The target is an MBL fold metallo-hydrolase from Dyadobacter.

Target sequence: MKIQQFEDKYLAHYSYAILSECESKMVLIDPARNSEPYYAFAKEHQAQIIAVIETHSHADFVSSHLEIAQTTGAAIYAEKR

Starting minibinder sequence: SSKNKKKYAELIEILDFLIELFKDLRDGDFTDEDIKRAKKLKKKLEKALEDDDEDDDEARELLKAFREFIRKIVKKIKKMLKKKKKKK

Co-folded model of the target and the binder:
């Protein structure tokens, strides 16, 4: 398994992809607003995004977790506000 | 309810995924205890998945336990990745 970090330097935000190459599955953690890097990474590794986990976000921080879930069918797991 | 059953199945899949991660990273920030906790929670979810009489209060407690587990695991992942930048 591989853990890939994604950095948004303008927002000082980190997101993560946990990739299982063996199972062709991926879990995303705290995705940023722009979802395209995650789709590109998933496609590059031929992996299905099976879940998006939102651990903690500021009230005014925009995340792509809902978009990703709608697009991929991934399960959403988010902490309630 | 069938809504809760779908949720339990999704969480079980996530736990299975994480158990394989912990096995792969066992010598680092993840230990046999992380595997045991994930398996214990998975077993509770599997039992709830098969329980025809499970209710929303039970679902809420299981989801709460899962959330707390995930928060700790994500914290460990973030800490591990900071260490990775200092060493191989």
């Amino acid at each position: 398994m591989k853990i890939q970090q994604f950095e948004d330097k303008y927002l000082a935000h980190y997101s993560y992809a946990i990739l299982s190459e063996c199972e062709s599955k991926m879990v995303l953690i705290d995705p940023a607003r722009n979802s395209e890097p995650y789709y590109a990474f998933a496609k590059e590794h031929q992996a299905q995004i099976i879940a998006v986990i939102e651990t903690h976000s500021h009230a005014d921080f925009v995340s792509s977790h809902l978009e990703i879930a709608q697009t991929t069918g991934a399960a959403i797991y988010a902490e309630k506000r | 309810s069938s809504k809760n059953k779908k949720k339990y199945a999704e969480l079980i899949e996530i736990l299975d995924f994480l158990i394989e991660l912990f096995k792969d990273l066992r010598d680092g920030d993840f230990t046999d205890e992380d595997i045991k906790r994930a398996k214990k929670l998975k077993k509770k979810l599997e039992k709830a998945l098969e329980d025809d009489d499970e209710d929303d209060d039970e679902a809420r407690e299981l989801l709460k336990a899962f959330r707390e587990f995930i928060r700790k695991i994500v914290k460990k992942i973030k800490k591990m990745l900071k260490k990775k930048k200092k060493k191989k």

All structures and effects on binding described here are computed predictions, not laboratory measurements.

## Mutant 1

In the starting binder, the first parent sequence, Leu25 grazes target Ile3, while Phe66 and Ile70 rest on target Tyr77 and Ile53, respectively. What does Leu25Met + Phe66Glu + Ile70Tyr do?

Result: Predicted binding is about the same, and the parent sequence stays. The binder shifts, with Met25 against target Ile3, Glu66 hydrogen-bonded to target Tyr77 and Tyr70 to the backbone of target Ala78. These bonds may only offset lost nonpolar contact.

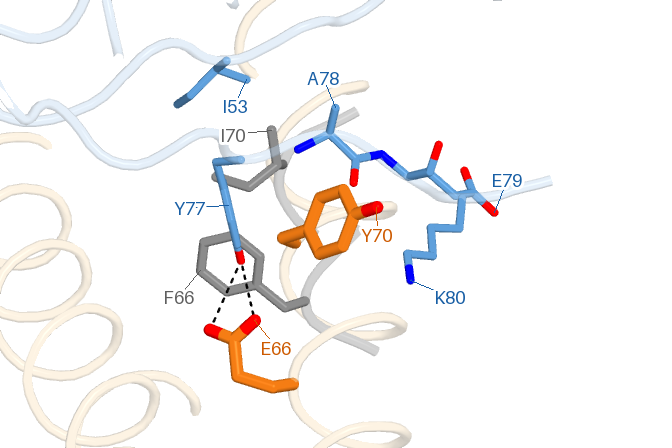
Ile70Tyr and Phe66Glu near target Ile53, Tyr77 and Ala78, with old side chains gray, new ones orange and target residues blue. These views use one predicted model apiece and draw its polar contacts as dashes; the text counts only contacts that most of the models share.

## Mutant 2

Binder Glu10 touches target Ala75, binder Ile70 meets target Ile53, and binder Phe17 covers a target patch including Met1, Ile18, Val27 and Ile50. How does Glu10His + Phe17Tyr + Ile70Gln fare?

Result: It comes out far behind in the prediction and is dropped. The binder cannot be placed reliably, so its contacts are unknown. Polar groups at two largely nonpolar sites are a plausible cause.

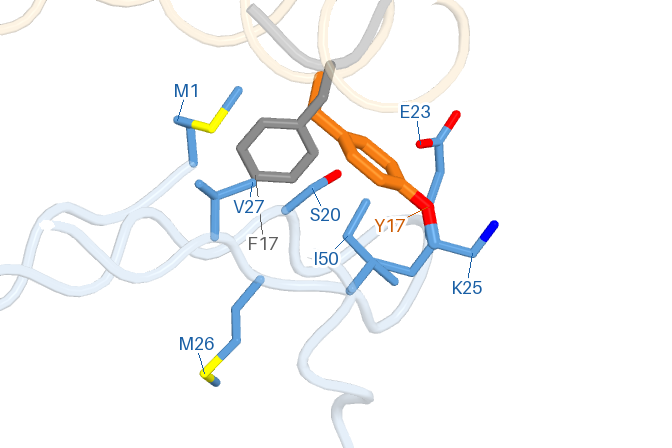
Phe17Tyr near target Met1, Val27 and Ile50.

## Mutant 3

Beside binder Phe17 and its patch, Leu21 contacts target Met1, Ile3 and Ile18. Binder Leu63 only brushes target Tyr77. What follows from Phe17His + Leu21Val + Leu63Phe?

Result: The prediction is essentially level, and nothing is kept. His17 holds only target Ile50, Val21 only target Ile18, and Phe63 remains peripheral. The binder shifts its Ile14 onto target Ile53 and Ala75, which may compensate.

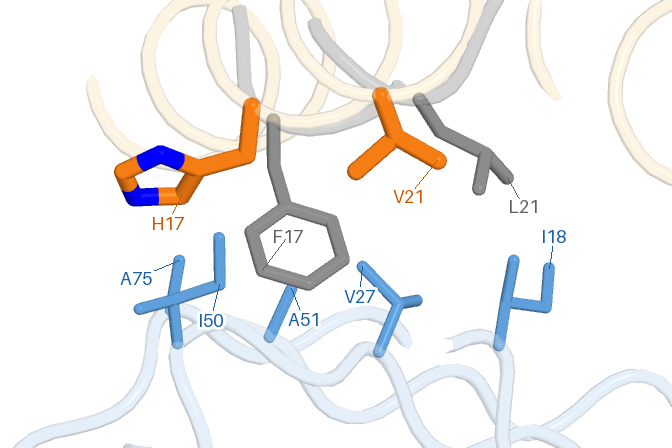
Phe17His and Leu21Val near target Ile18, Val27 and Ile50, with the old binder overlaid on the new pose.

## Mutant 4

Binder Arg67 lies against target Tyr77 and Glu79, and binder Lys78 touches target Tyr16 and forms a salt bridge with target Asp30. What is the effect of Arg67Gly + Lys78Met?

Result: Predicted binding hardly changes, so the parent sequence stands. Gly67 gives up most contact and Met78 retains target Tyr16. Neither charge seems essential, though a new hydrogen bond from binder Lys85 to target Gln5 may mask a cost.

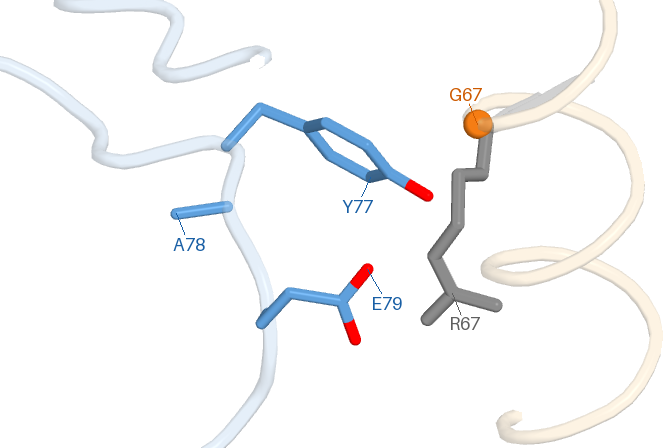
Arg67Gly near target Tyr77, Ala78 and Glu79.

## Mutant 5

Binder Glu13 pairs with target Lys25 and touches target Ile50. Binder Arg67 meets target Tyr77 and Glu79, and Ile70 meets target Ile53. How does Glu13Tyr + Arg67Phe + Ile70Leu compare?

Result: Predicted binding is weaker, and the mutant is set aside. Tyr13 hydrogen-bonds to target Lys25, Phe67 spans target Tyr77 to Glu79, and Leu70 keeps target Ile53. The cost may lie in the lost salt bridge, or in binder Phe66 leaving target Tyr77.

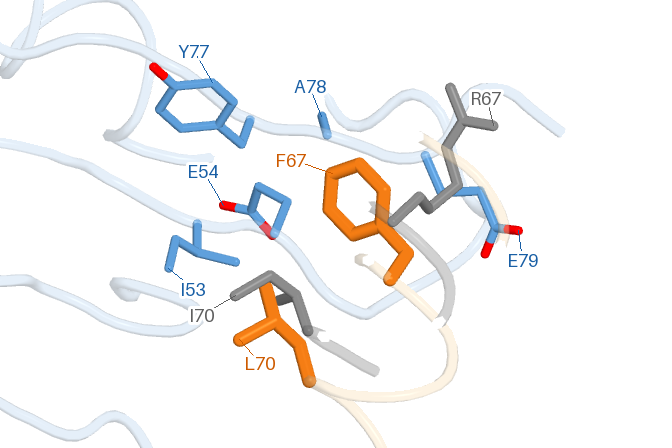
Arg67Phe and Ile70Leu near target Ile53, Tyr77 and Glu79.

## Mutant 6

In the binder, Glu10 rests on target Ala75, Phe17 fills the patch around target Val27, and Leu25 skims target Ile3. What happens with Glu10Asp + Phe17Trp + Leu25Glu?

Result: It roughly ties in the prediction and is not adopted. Trp17 covers most of the patch and hydrogen-bonds to target Glu23, suggesting that another large ring fits. Asp10 meets target Tyr77, and Glu25 meets target Met1.

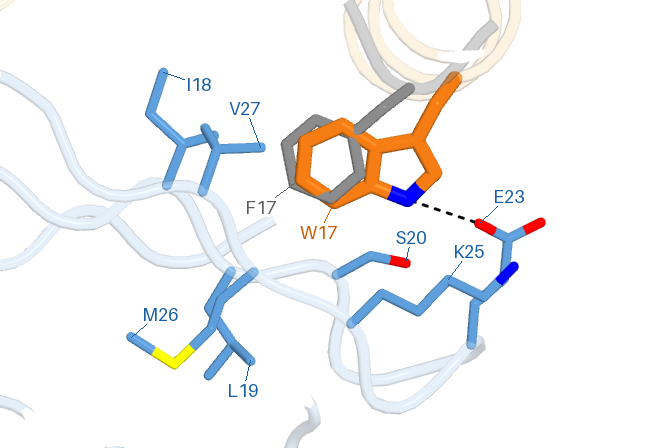
Phe17Trp near target Ile18, Glu23 and Val27.

## Mutant 7

With binder Glu10 again on target Ala75 and binder Phe17 on its broad patch, what does Glu10Met + Phe17Leu do?

Result: The pair is predicted to impair binding and is discarded. Met10 keeps target Ala75, but Leu17 reaches only target Ile50. Leucine is nonpolar, yet probably lacks the breadth to replace the ring.

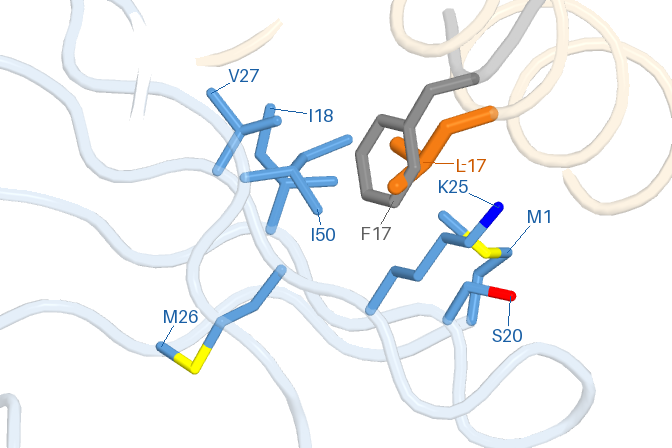
Phe17Leu near target Ile18, Val27 and Ile50.

## Mutant 8

On the binder's third helix, Ile70 contacts target Ile53, and Arg71 scarcely reaches target Glu79. Where does Ile70Leu + Arg71Met land?

Result: It comes out ahead in the prediction and becomes the parent sequence. Both new side chains press against target Ile53 and Tyr77, and Met71 extends to target Ala78 and Glu79. Binder Lys75 gains a salt bridge to that glutamate. Flexible, nonpolar methionine likely covers surface that arginine leaves open, although neither change is tested alone.

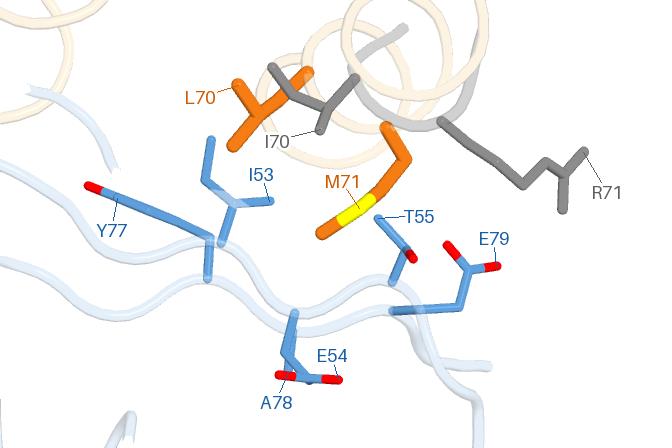
Arg71Met and Ile70Leu near target Ile53, Tyr77 and Glu79.

## Mutant 9

Binder Glu10 now hydrogen-bonds to target Tyr77 besides touching target Ala75, and binder Leu21 sits on target Met1 and Ile18. What comes of Glu10Arg + Leu21Phe?

Result: Predicted binding is weaker, so neither change is kept. Arg10 bonds to the backbone of target Ile50, and Phe21 adds target Ile3. Losing the tyrosine bond, or accommodating a bulkier ring, may outweigh these gains.

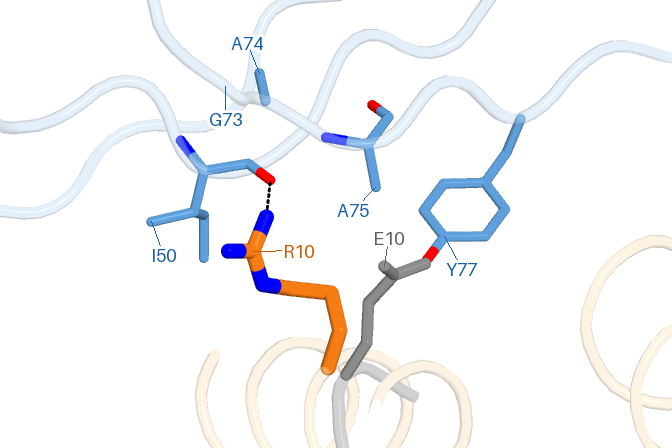
Glu10Arg near target Ile50, Ala75 and Tyr77.

## Mutant 10

Binder Glu10 engages target Ala75 and Tyr77, whereas binder Leu25 and Arg67 just graze target Ile3 and Ala78, respectively. How does Glu10Pro + Leu25Val + Arg67Asn fare?

Result: The parent sequence stays, as predicted binding is much weaker. None of the new residues makes firm contact. Proline cannot hydrogen-bond to target Tyr77 and, lacking a backbone NH, may also disturb the binder's first helix.

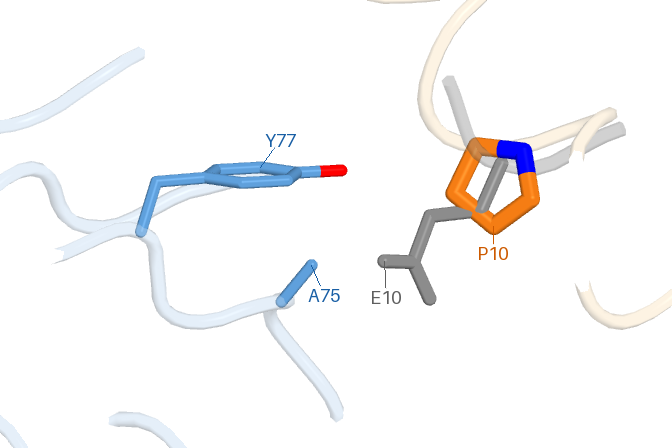
Glu10Pro near target Ala75 and Tyr77.

## Mutant 11

In the binder, Leu21 touches target Met1 and Ile18, Met71 spans target Ile53 and Tyr77 to Glu79, and Lys78 engages target Tyr16, Asp30 and Thr55. What does Leu21Asp + Met71Leu + Lys78Met do?

Result: It is predicted to impair binding severely and is dropped. No dependable arrangement emerges, so contacts cannot explain the loss. A charge on binder Asp21, facing nonpolar surface, is one suspect.

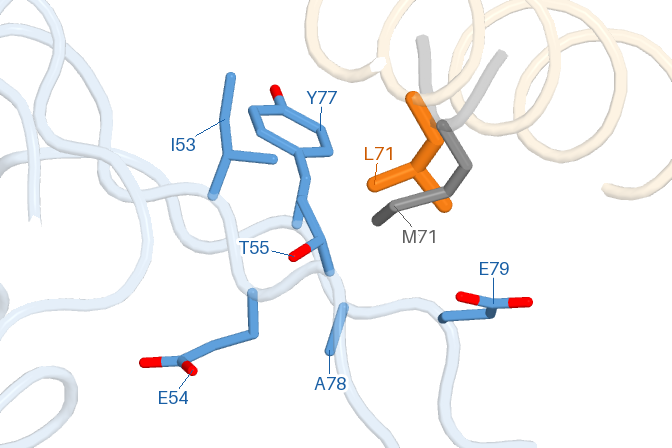
Met71Leu near target Ile53, Tyr77 and Glu79.

## Mutant 12

Binder Arg67 brushes target Ala78, Leu70 lies on target Ile53 and Tyr77, and Lys75 pairs with target Glu79. What follows from Arg67Gly + Leu70Glu + Lys75Arg?

Result: The mutant falls far behind in the prediction and is discarded. Glu70 bonds to the backbone of target Ala78, but both it and binder Met71 lose target Ile53. Gly67 and Arg75 make little or no contact. A carboxylate probably disrupts the nonpolar cluster, and the missing salt bridge may add to the cost.

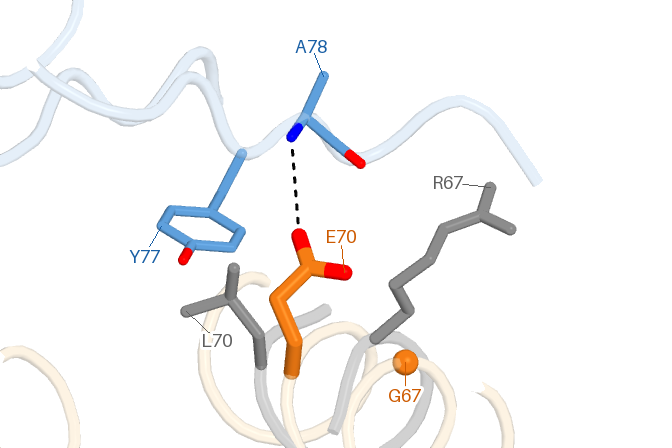
Leu70Glu and Arg67Gly near target Tyr77 and Ala78, with the old binder overlaid on the new pose.

## Mutant 13

Target Tyr77 is grazed by binder Lys7, hydrogen-bonded by binder Glu10 and flanked by binder Leu11. What is the effect of Lys7Ala + Glu10Phe + Leu11Tyr?

Result: Predicted binding is far weaker, and nothing carries forward. Ala7 has no lasting contact, Phe10 lies on target Ala51 and Ala75, and Tyr11 stays on target Tyr77. The rings may unsettle the wider fit, since binder Met71 leaves target Ile53.

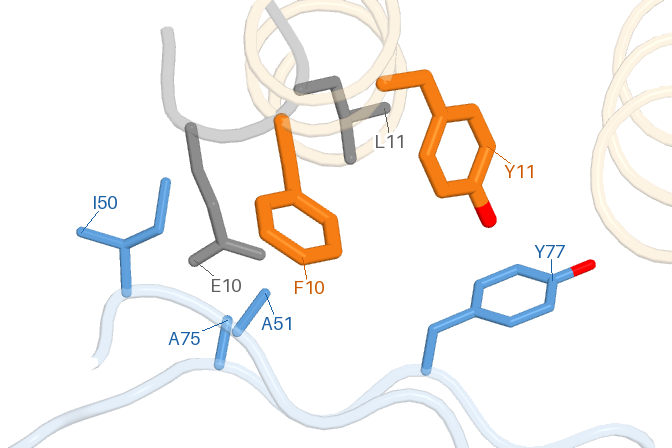
Glu10Phe and Leu11Tyr near target Ala51, Ala75 and Tyr77.

## Mutant 14

Binder Glu10 and Phe66 both contact target Tyr77, and binder Phe17 covers the patch around target Val27. How does Glu10Val + Phe17Asp + Phe66Gln compare?

Result: These changes are predicted to impair binding greatly and are dropped. Val10 touches target Ile50 and Ala75, Asp17 keeps only target Ser20, and Gln66 hardly reaches target Tyr77. A small, charged residue likely leaves the nonpolar patch uncovered.

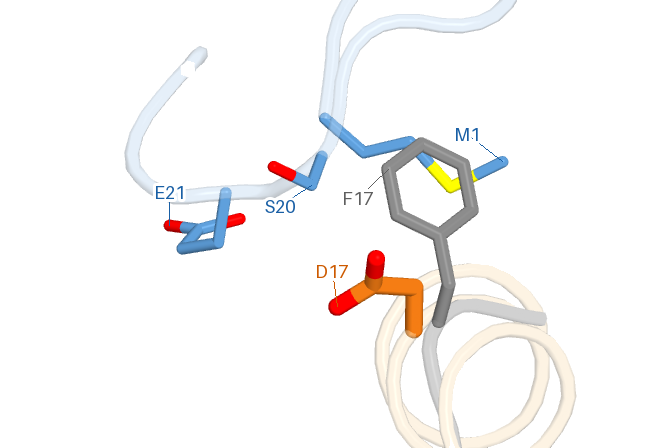
Phe17Asp near target Met1, Ser20 and Glu21, with the old binder overlaid on the new pose.

## Mutant 15

Binder Leu11 leans on target Tyr77, and binder Phe17 on target Ile18, Val27 and their neighbors. What happens with Leu11Phe + Phe17Ser?

Result: It comes out behind in the prediction, leaving the parent sequence in place. Phe11 retains target Tyr77, but Ser17 touches only target Ile50. The binder shifts and its Glu13 loses the salt bridge to target Lys25, perhaps because serine is too small to anchor the helix.

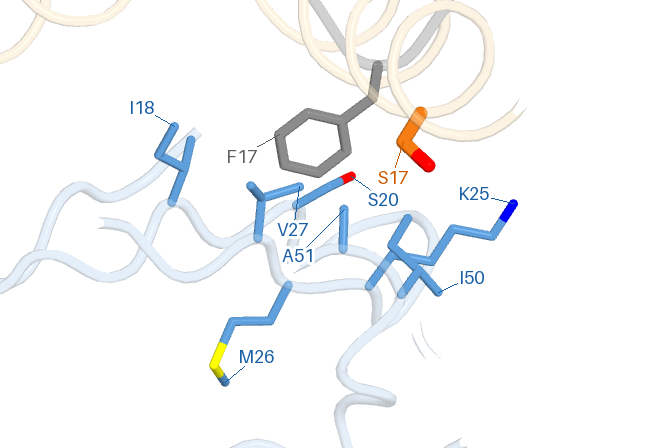
Phe17Ser near target Ile18, Val27 and Ile50.

## Mutant 16

Binder Asp24 hydrogen-bonds to the backbone of target Met1, Arg67 skims target Ala78, and Lys85 hydrogen-bonds to target Tyr14. What does Asp24His + Arg67Leu + Lys85Leu do?

Result: Predicted binding is stronger, and this becomes the parent sequence. His24 keeps the backbone bond while also resting against target Met1. Leu67 meets target Tyr77, and Leu85 meets target Gln5. Trading charged side chains for added packing plausibly helps, but the credit cannot be divided.

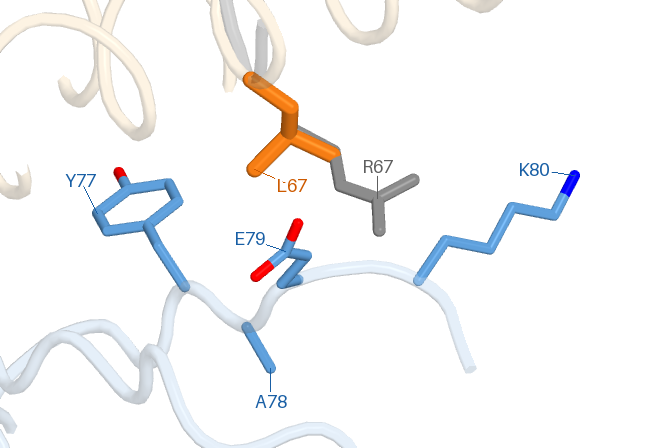
Arg67Leu near target Tyr77, Ala78 and Glu79.

## Mutant 17

Binder Glu10 contacts target Ala75 and Tyr77, Glu20 touches target Met1, and Leu25 now rests on target Ile3. Where does Glu10Phe + Glu20Val + Leu25Tyr land?

Result: It ends up far behind in the prediction and is not kept. Val20 and Tyr25 retain their partners, while Phe10 adds target Ile50 but cannot hydrogen-bond to target Tyr77. Binder Met71 loses target Ile53 and Tyr77, suggesting a disturbed fit like that of mutant 13.

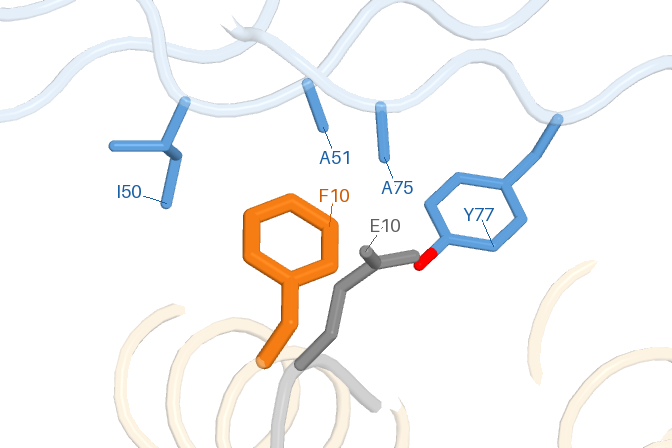
Glu10Phe near target Ile50, Ala75 and Tyr77.

## Mutant 18

In the binder, Ile14 touches target Ile50 and Tyr77, Phe17 covers target Ile18 and Val27, and Leu25 meets target Ile3. What comes of Ile14Met + Phe17His + Leu25Lys?

Result: Predicted binding is much weaker, and the mutant is discarded. There is no trustworthy placement to explain why. His17 is tolerated in mutant 3, so the accompanying changes or the different parent sequence probably matter.

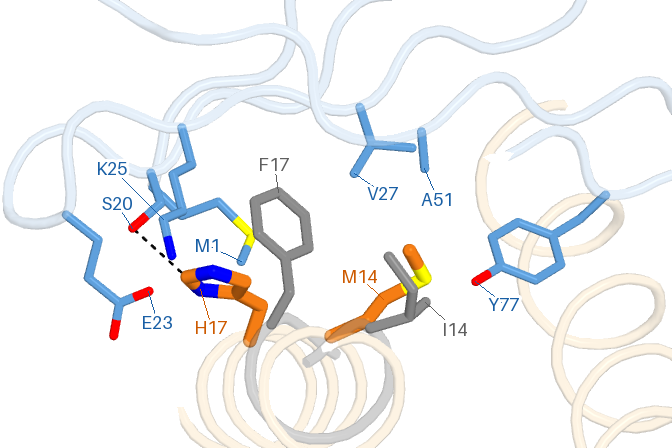
Phe17His and Ile14Met near target Met1, Val27 and Tyr77.

## Mutant 19

Binder Leu21 and His24 both contact target Met1, while binder Met71 spans target Ile53 and Tyr77 to Glu79. How does Leu21Trp + His24Leu + Met71Tyr fare?

Result: It is predicted to impair binding sharply, so the parent sequence stands. Trp21 lies on target Ile3 and Ile18 and Leu24 on target Glu21, both away from target Met1. Tyr71 bonds to the backbone of target Ala78 and Glu79 but misses target Ile53. The new bonds apparently cannot repay the lost packing.

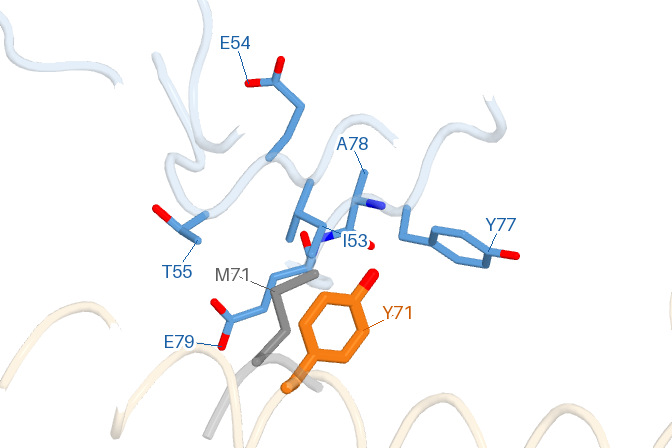
Met71Tyr near target Ile53, Ala78 and Glu79.

## What the predictions favor

The best design is mutant 16, which carries Asp24His + Arg67Leu + Ile70Leu + Arg71Met + Lys85Leu. Its predicted binding is far stronger than the starting binder's, and its interface is modelled with confidence.

Final sequence: SSKNKKKYAELIEILDFLIELFKHLRDGDFTDEDIKRAKKLKKKLEKALEDDDEDDDEARELLKAFLEFLMKIVKKIKKMLKKKLKKK

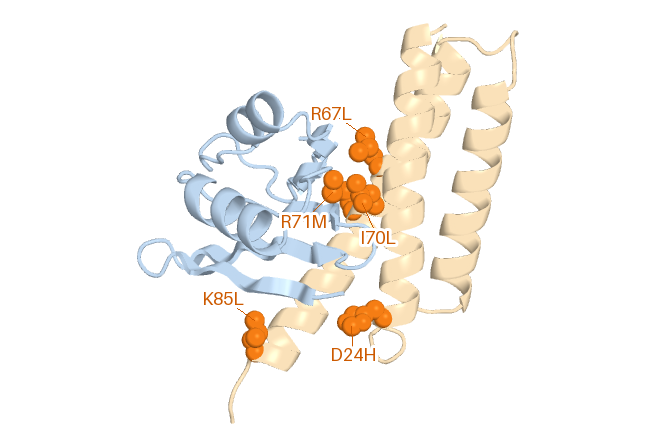
The final complex, with the target pale blue, the binder pale orange and side chains that differ from the start as orange spheres.

The predictions favor two binder helices laying nonpolar side chains across the target's strands. On the first, binder position 17 suits a broad ring, phenylalanine or perhaps tryptophan, over target Ile18 and Val27, with binder Leu21 and His24 holding target Met1. On the third, binder Leu67, Leu70, Met71 and Val74 cover the surface around target Ile53 and Tyr77, while binder Leu81 and Leu85 extend the contact to target Ile3 and Gln5.

Polar partners border this core: binder Glu10 with target Tyr77, binder Glu13 with target Lys25, and binder Lys75 with target Glu79. The bridge from binder Lys78 to target Asp30 appears more dispensable.

Because every mutant combines changes, the cautions are inferences. The predictions disfavor small side chains at binder position 17, acidic ones at 17, 21 or 70, and proline or phenylalanine at 10. They also disfavor changes that pull binder position 71 off target Ile53, even in exchange for new hydrogen bonds.